User: The target is a MarR family transcriptional regulator from Hyphomicrobiales.
Target sequence: MVEIVDELKAKLVEIDGQMEALRREIAVLDAQKAAFKTVIKVYDPAFELAAPPSRTRHASTRETASGRVTELLKGRNNRHIVLDILRHCESPTTTAEIAERFTNDADLGDEAARLESALTSRFSATLNGLLKQGLVRQAGTADGRRHLWEISR
Starting minibinder: SEPLRRFEQALQREVAAGSGVPELEETYEAFVIMLEMFGTDEELEALRRIFERYKRIAEALHQ

Predicted starting complex, target first:
């Protein structure tokens, strides 16, 4: 017989895991928001989204997951990378899972966790471009929030 | 194309303001995300060539 306190402990662990997954999703969205804000300010310097400025966005503290991802993807075609990964998936796949497969295939070791959010942000933009071209489609959601992707048939 | 003109102008302003490679790279990465979503492979390749040109200029100025 399982005591109620043991069931509560198990539920708490589950909730902590869910919270950590949400924090990773927020980091991906923060990166995309920062990129869009940068491009928009080039087009419209007076633009200001009501958000606090980053405390550590200058170069010396941001030698960084984003810069490493740029170097890692240098000279490659991200659309081909994403399509190749999806071609080998057996089921619809989230953007984060696509990024994870890329890091595994590239054998990045300990660095993979540090780069995951930046790669996920980059591949999200790639997938949305492929969606507009009709080469991929959204096949539902994971956890009611994250799009599942697959090759269009 | 307008995105490429705006990008080059932004990098010119950044270099003129004394920005180094990391600042130029941040702007480049933002435009990559935008053009992955809205642009063509040709625009992405042109973006990369413009960035590499200005990266070399910034590197020379900060030696």
């Amino acid at each position: 017989m399982v005591e109620i306190v043991d069931e509560l402990k198990a539920k708490l662990v589950e909730i902590d895991g869910q919270m950590e997954a949400l924090r990773r999703e927020i980091a991906v969205l923060d990166a995309q928001k920062a990129a869009f804000k940068t491009v928009i300010k080039v087009y419209d310097p007076a633009f200001e989204l009501a958000a606090p400025p980053s405390r550590t966005r200058h170069a010396s503290t941001r030698e960084t997951a984003s810069g490493r991802v740029t170097e890692l993807l240098k000279g490659r075609n991200n659309r081909h990378i994403v399509l190749d990964i999806l071609r080998h998936c057996e089921s619809p796949t989230t953007t984060a899972e696509i990024a994870e497969r890329f890091t595994n295939d590239a054998d990045l070791g300990d660095e993979a966790a540090r780069l995951e959010s930046a790669l996920t942000s980059r591949f999200s933009a790639t997938l949305n471009g492929l969606l507009k071209q009709g080469l991929v489609r959204q096949a539902g959601t994971a956890d009611g929030r994250r799009h599942l992707w697959e090759i269009s048939r | 194309s307008e995105p490429l003109r705006r990008f080059e102008q932004a990098l010119q302003r950044e270099v003129a303001a004394g920005s180094g490679v990391p600042e130029l790279e941040e702007t480049y990465e933002a435009f990559v995300i935008m053009l992955e979503m809205f642009g063509t492979d040709e625009e992405l390749e042109a973006l990369r060539r413009i960035f590499e040109r200005y990266k070399r200029i910034a590197e020379a100025l900060h030696q």

Reply: All the structures and binding outcomes here are computer predictions, not measurements.

User: Arg6Lys+Met37Ile in the binder: keep or toss, binding-wise?

Reply: Keep; predicted binding improves, and this becomes the working design. In the binder's first helix, Lys6 rests against target Tyr43 as arginine did. In its second helix, Ile37 preserves methionine's contacts with target Phe36, Ala125 and Asn128 and adds Lys132. A branched hydrophobic side chain may fit that patch well, but neither substitution can be credited alone.

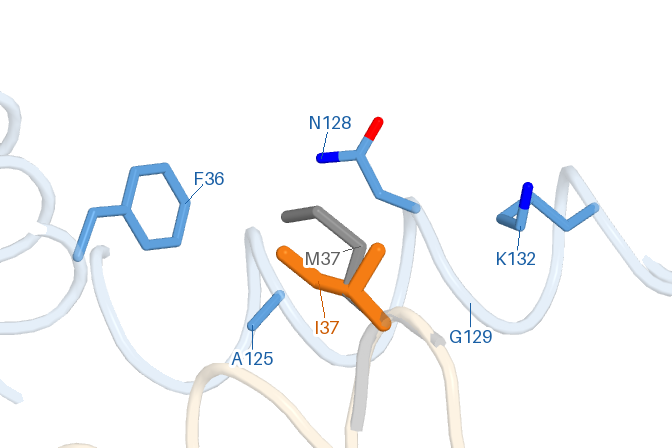
Met37Ile, with the old side chain gray, the new one orange, and target Phe36, Ala125, Asn128, Gly129 and Lys132 blue. Only one of the repeated predictions is pictured each time, with dashes for its possible hydrogen bonds; the text follows the consensus of the predictions, so the two can differ.

User: I'm worried Leu35Phe might wreck binding. Should I be?

Reply: Yes, binding is predicted to worsen, so leucine stays. Leu35, in the second helix, forms a backbone hydrogen bond with target Arg79. Phenylalanine only grazes that arginine, and binder Phe31 loses touch with target Tyr43. The bulkier ring may nudge the helix out of position.

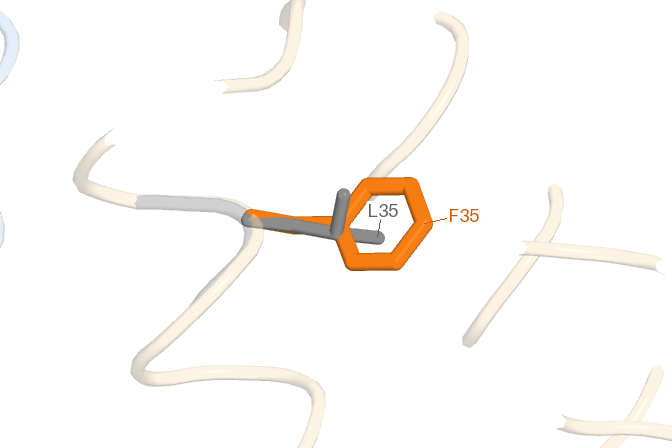
Leu35Phe, with no target residue near enough to draw.

User: Does Phe31Leu make the binder–target association less stable?

Reply: Yes, far less stable in the prediction, so phenylalanine stays. From the second helix, Phe31 lies against target Val39, Val42 and Tyr43, whereas the leucine variant cannot be placed reliably on the target. Leucine is hydrophobic too, so this patch probably needs the ring's size or flat shape.

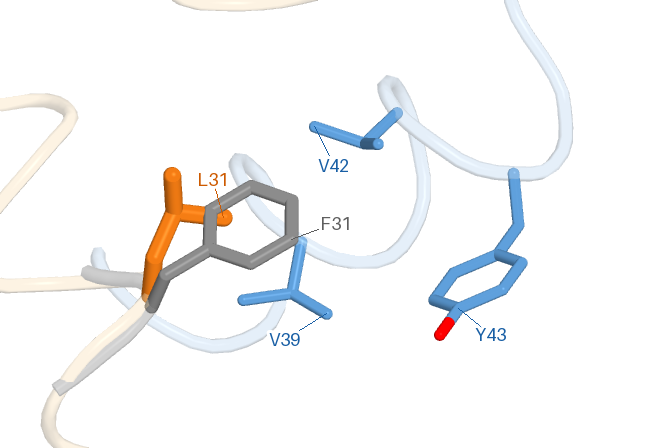
Phe31Leu beside target Val39, Val42 and Tyr43.

User: Lys6Glu: keep or toss?

Reply: Toss; modelled binding worsens. Glutamate still touches target Tyr43, but binder Glu36 loses its packing against target Asn78, and binder Lys55 ends up near the similarly charged target Lys74. Position 6 may prefer a long, positive side chain, though its own contacts don't explain the decline.

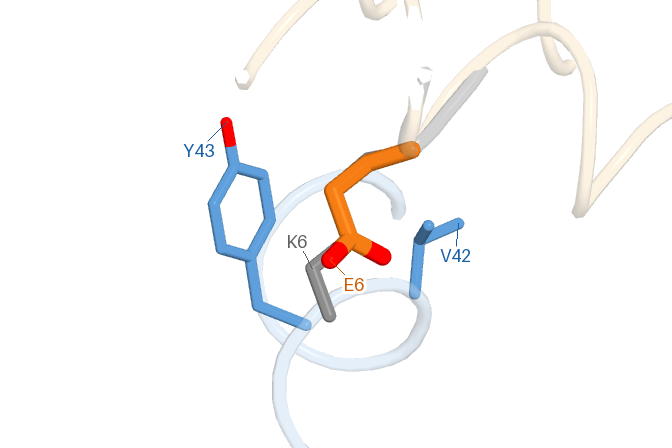
Lys6Glu beside target Val42 and Tyr43.

User: Should I worry about Glu36Pro?

Reply: Yes, binding is predicted to worsen sharply, so glutamate stays. Glu36, in the second helix, hydrogen-bonds to target Asn78 and Thr126, lies against Ala125, and holds Arg79 through a salt bridge and a backbone hydrogen bond. With proline, no dependable binding arrangement emerges. It lacks the carboxylate and may also distort the helix.

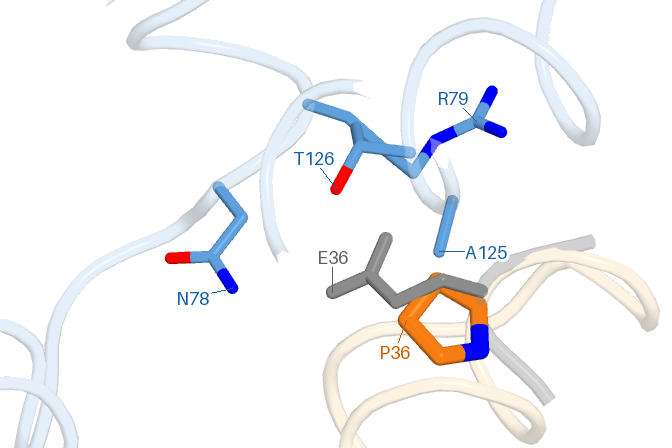
Glu36Pro among target Asn78, Arg79, Ala125 and Thr126.

User: Does Gly39Glu destabilize the association?

Reply: Yes, the predicted association is much less stable, so glycine stays. Gly39, in the loop after the second helix, makes a backbone hydrogen bond with target Arg79. The variant's position on the target is uncertain. Glycine can adopt backbone angles that strain other residues, and this turn may depend on that.

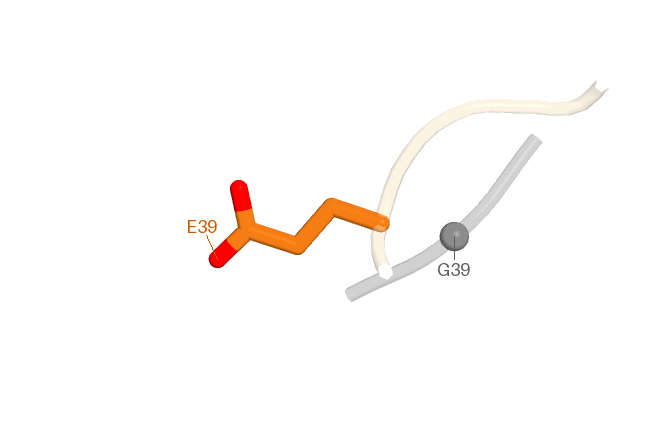
Gly39Glu laid onto the earlier design's pose, with no target residue near enough to draw.

User: Keep or toss Arg48Glu?

Reply: Keep; predicted binding improves greatly, making this the working design. Arg48, in the third helix, has no lasting contact with the target. Glutamate reaches target Lys74 and hydrogen-bonds to the backbone of Gly75. Negative charge likely suits this lysine-bearing loop better, and the gain comes despite binder Glu36 losing its packing against target Asn78.

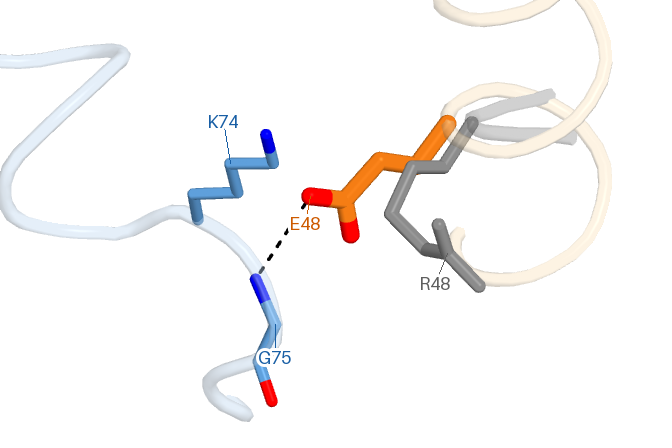
Arg48Glu beside target Lys74 and Gly75.

User: Could Ala58Val wreck binding?

Reply: No, it seems to leave predicted binding about the same. Neither residue at this third-helix position makes steady contact with the target, so the extra bulk presumably has little to act on. The working design retains alanine.

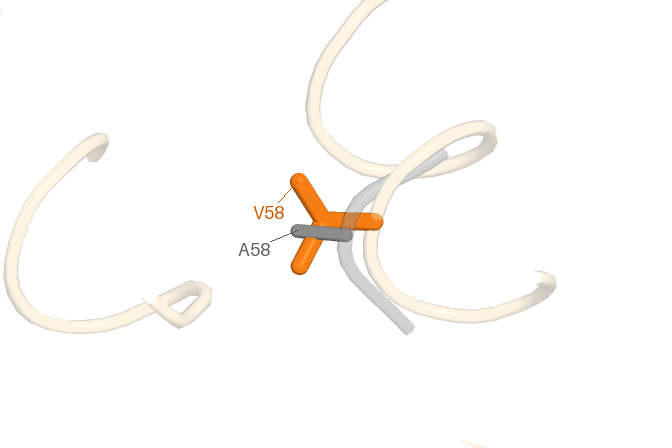
Ala58Val, with no target residue near enough to draw.

User: Is the association less stable with Glu36Asp?

Reply: Yes, it is predicted to be far less stable, so Glu36 remains. Aspartate preserves the charge but is one carbon shorter, and the variant has no trustworthy placement. The bonds to target Asn78, Arg79 and Thr126 apparently need glutamate's reach as well as its charge.

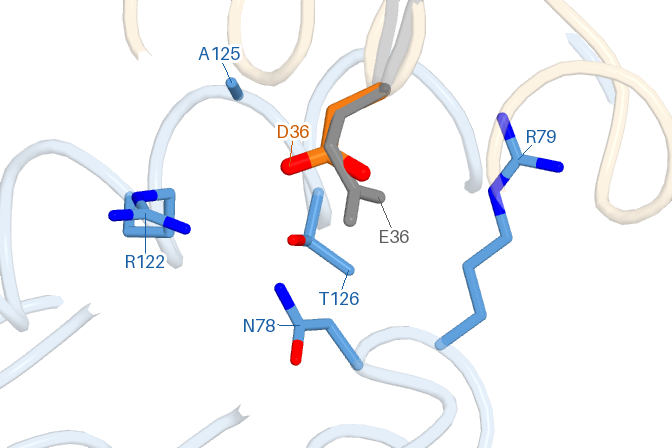
Glu36Asp laid onto the earlier design's pose, among target Asn78, Arg79, Arg122, Ala125 and Thr126.

User: And Glu48Asp, keep or toss?

Reply: Toss; computed binding worsens. Aspartate gives up both the contact with target Lys74 and the hydrogen bond to the Gly75 backbone. Since neither arginine nor aspartate engages this loop, position 48 seems to need an acid long enough to span the gap.

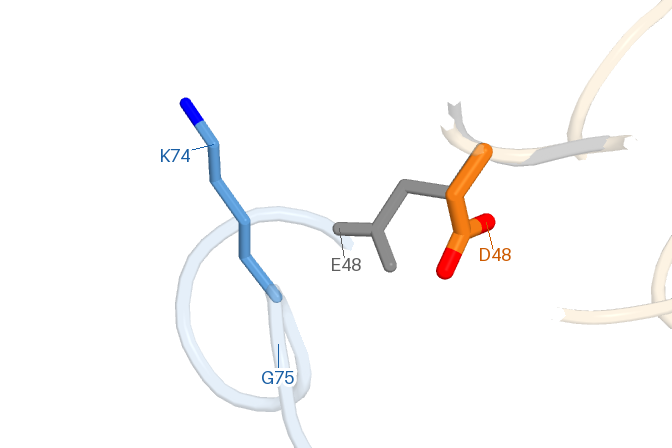
Glu48Asp beside target Lys74 and Gly75.

User: I'm worried about Leu44Gly+Glu52Leu. Should I be?

Reply: Yes, binding is predicted to worsen greatly, so both are dropped. In the third helix, Leu44 brushes target Arg79 and Glu52 forms a salt bridge with target Lys74; neither replacement holds a contact. Binder Glu36 regains packing against target Asn78 but loses its Arg79 salt bridge, and binder Ile33 slips off target Phe36 and Ala125. The lost charge pairs or a glycine-loosened helix could be responsible, and this round can't separate them.

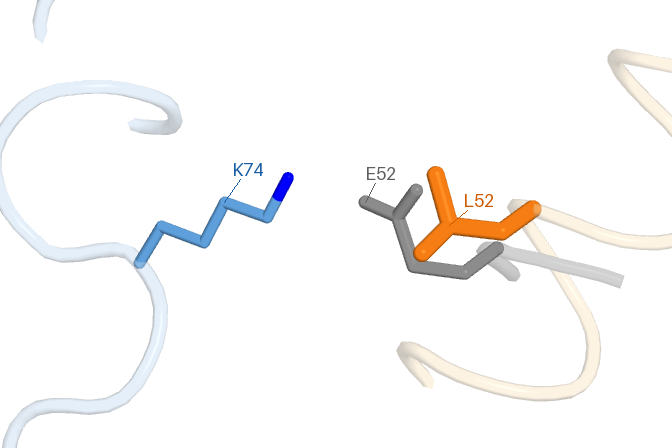
Glu52Leu beside target Lys74.

User: Does Glu29Thr make the association less stable?

Reply: No, the predicted association becomes more stable, and this is now the working design. Glu29, in the second helix, hydrogen-bonds to target Ser66 and Thr70. Threonine bonds to Ser66 and Arg122 instead, while binder Glu25 takes up hydrogen bonds to Ser66 and Thr70. The smaller polar residue may make room for that neighbor, apparently outweighing the loss of contact between binder Ile33 and target Phe36.

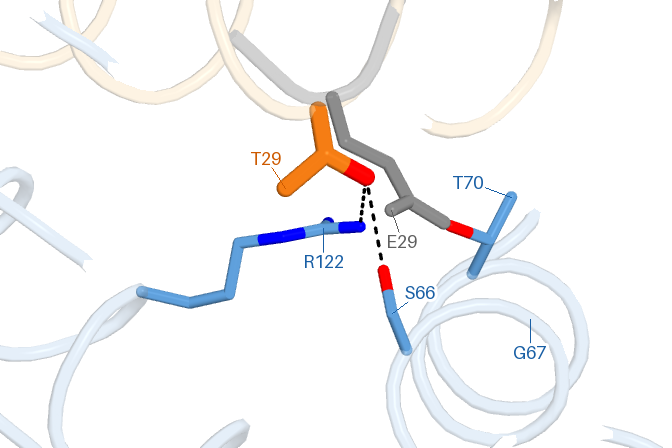
Glu29Thr among target Ser66, Gly67, Thr70 and Arg122.

User: Leu44Met: keep or toss?

Reply: Toss; predicted binding worsens. Methionine loses leucine's faint contact with target Arg79, although binder Ile33 recovers its contact with target Phe36. These small shifts don't readily explain the result. Leucine may help brace the binder's own helices.

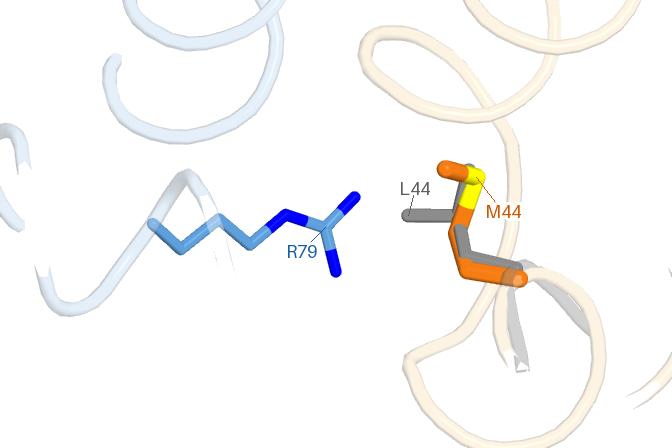
Leu44Met beside target Arg79.

User: Might Tyr28Arg wreck binding?

Reply: Yes, binding is expected to worsen sharply, so tyrosine stays. Tyr28, in the second helix, leans on target Thr70, and with arginine the complex cannot be modelled with any certainty. A flexible, charged chain is probably a poor stand-in for the ring's broad face.

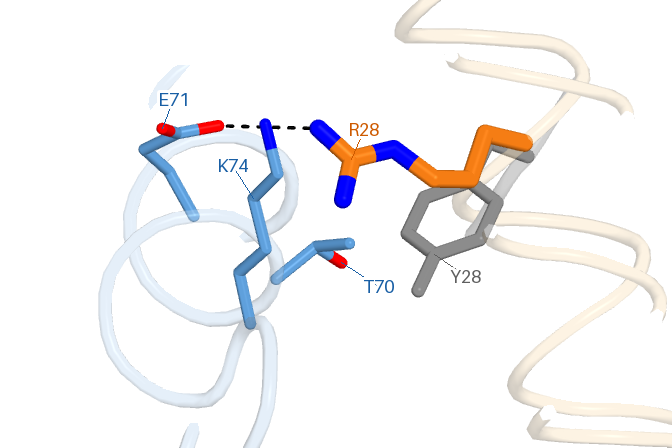
Tyr28Arg beside target Thr70, Glu71 and Lys74.

User: Does Ile37Trp leave the association less stable?

Reply: Yes, much less stable by prediction, so isoleucine stays. In the working design, Ile37 touches target Phe36 and Ala125. Tryptophan keeps these and adds Asn128, but binder Val32 parts from target Arg122, and binder Glu25 shifts its packing from target Ser66 to Thr70. The large ring may pry the helix from its seat, so an added contact need not help.

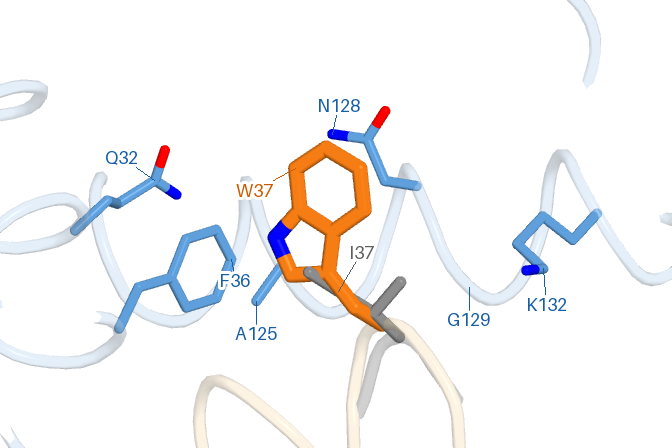
Ile37Trp among target Gln32, Phe36, Ala125, Asn128, Gly129 and Lys132.

User: Keep or toss Tyr28Lys+Thr29Asp?

Reply: Toss; modelled binding worsens greatly. Lys28 only skims target Thr70, where tyrosine sat against it. Asp29 hydrogen-bonds to Thr70 in place of threonine's partners, Ser66 and Arg122, and binder Glu25 loses its hold on target Ser66 and Gly67. The arginine result makes the missing ring a suspect, but either substitution could contribute.

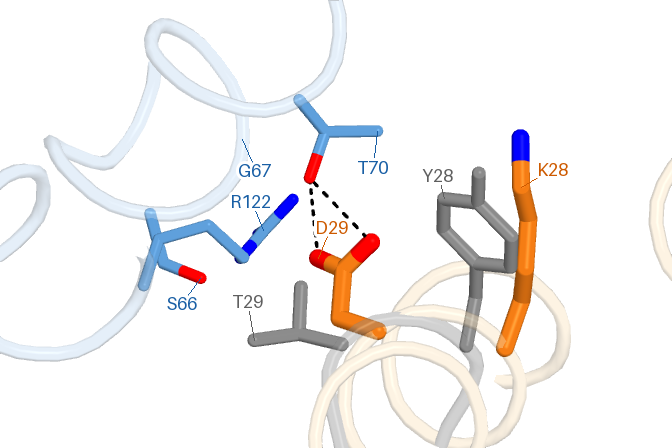
Tyr28Lys+Thr29Asp among target Ser66, Gly67, Thr70 and Arg122.

User: Should Glu36Asp+Lys55Phe worry me?

Reply: Yes, predicted binding is far worse, so neither is kept. No reliable complex emerges. Aspartate shortens the side chain serving target Asn78, Arg79 and Thr126, and phenylalanine cannot make third-helix Lys55's salt bridge to target Glu71. Glu36Asp was already very damaging alone, so this says little about position 55.

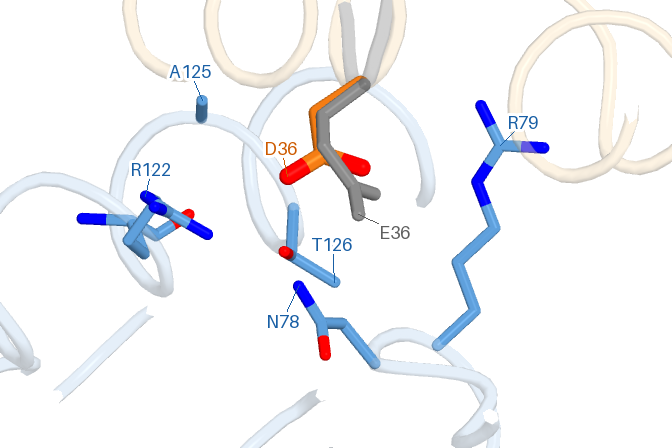
Glu36Asp laid onto the earlier design's pose, near target Asn78, Arg79, Arg122, Ala125 and Thr126.

User: Does Glu25Arg+Ile37Val make the association less stable?

Reply: Yes, the computed association is far less stable, so both are discarded. Arg25, in the second helix, gains a salt bridge to target Glu71 but gives up glutamate's hydrogen bonds to Ser66 and Thr70. Val37 keeps target Ala125 and touches Lys132 but loses Phe36. Binder Thr29 trades target Ser66 and Arg122 for Thr70, binder Val32 leaves Arg122, and binder Lys55 nears the positive target Lys74. The new salt bridge seems not to compensate, though the blame can't be divided.

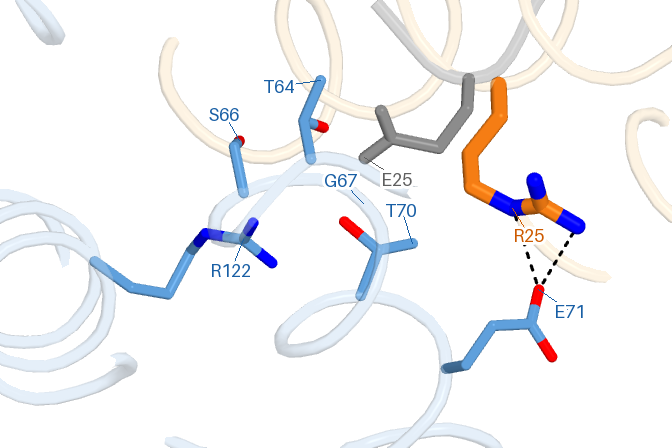
Glu25Arg among target Thr64, Ser66, Gly67, Thr70, Glu71 and Arg122.

User: Tyr28Trp+Val32His: keep or toss?

Reply: Toss; predicted binding worsens sharply. The second helix's Tyr28 and Val32 rest against target Thr70 and Arg122 respectively, and the variant cannot be positioned with confidence. Both replacements are larger and histidine is more polar, so crowding or a chemical mismatch is plausible, at either position.

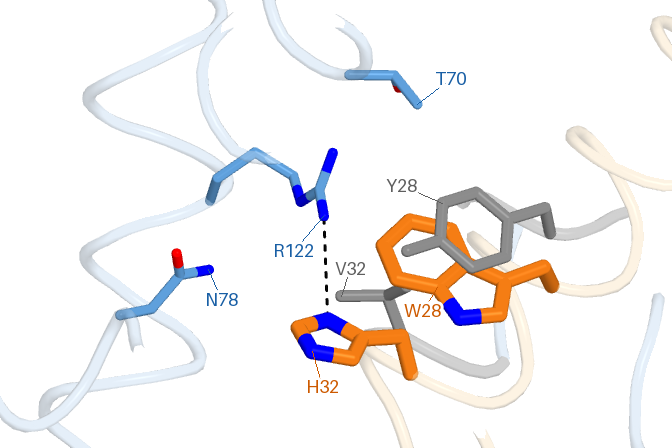
Tyr28Trp+Val32His beside target Thr70, Asn78 and Arg122.

User: Which design comes out best overall?

Reply: The one carrying Arg6Lys+Glu29Thr+Met37Ile+Arg48Glu. Its predicted binding is far better than the starting design's, and its interface is modelled with confidence.
Final sequence: SEPLRKFEQALQREVAAGSGVPELEETYTAFVIMLEIFGTDEELEALERIFERYKRIAEALHQ

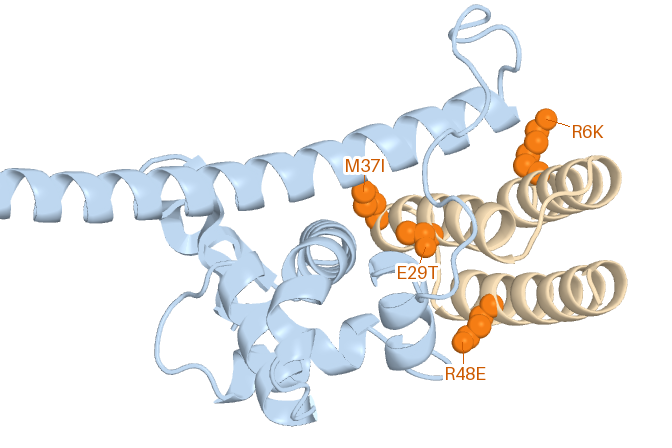
The whole final complex, with the target pale blue, the binder pale orange, and side chains that differ from the start as orange spheres.

User: What does this target want from a binder?

Reply: The predictions favor a second helix that combines snug hydrophobic side chains with well-placed polar ones. That means aromatic Phe31 against target Val39 and Val42, Tyr28 against target Thr70, and a medium-sized hydrophobic residue such as Ile37 against target Phe36 and Ala125. Glu36 needs its full length for target Asn78, Arg79 and Thr126, with Leu35 and Gly39 supplying backbone bonds to Arg79. Small, polar Thr29 works alongside Glu25 to engage target Ser66, Thr70 and Arg122.

In the third helix, they favor Glu48 reaching target Lys74 and Gly75, and leucine at 44. Glu52 and Lys55 pair with target Lys74 and Glu71 respectively, though neither is changed alone. In the first helix, lysine suits position 6, by target Tyr43, better than glutamate.

The predictions argue against shortening Glu36 or Glu48, putting proline at 36 or glutamate at 39, trading the rings at 28 and 31 for nonaromatic chains, and forcing bulky rings into 35 or 37.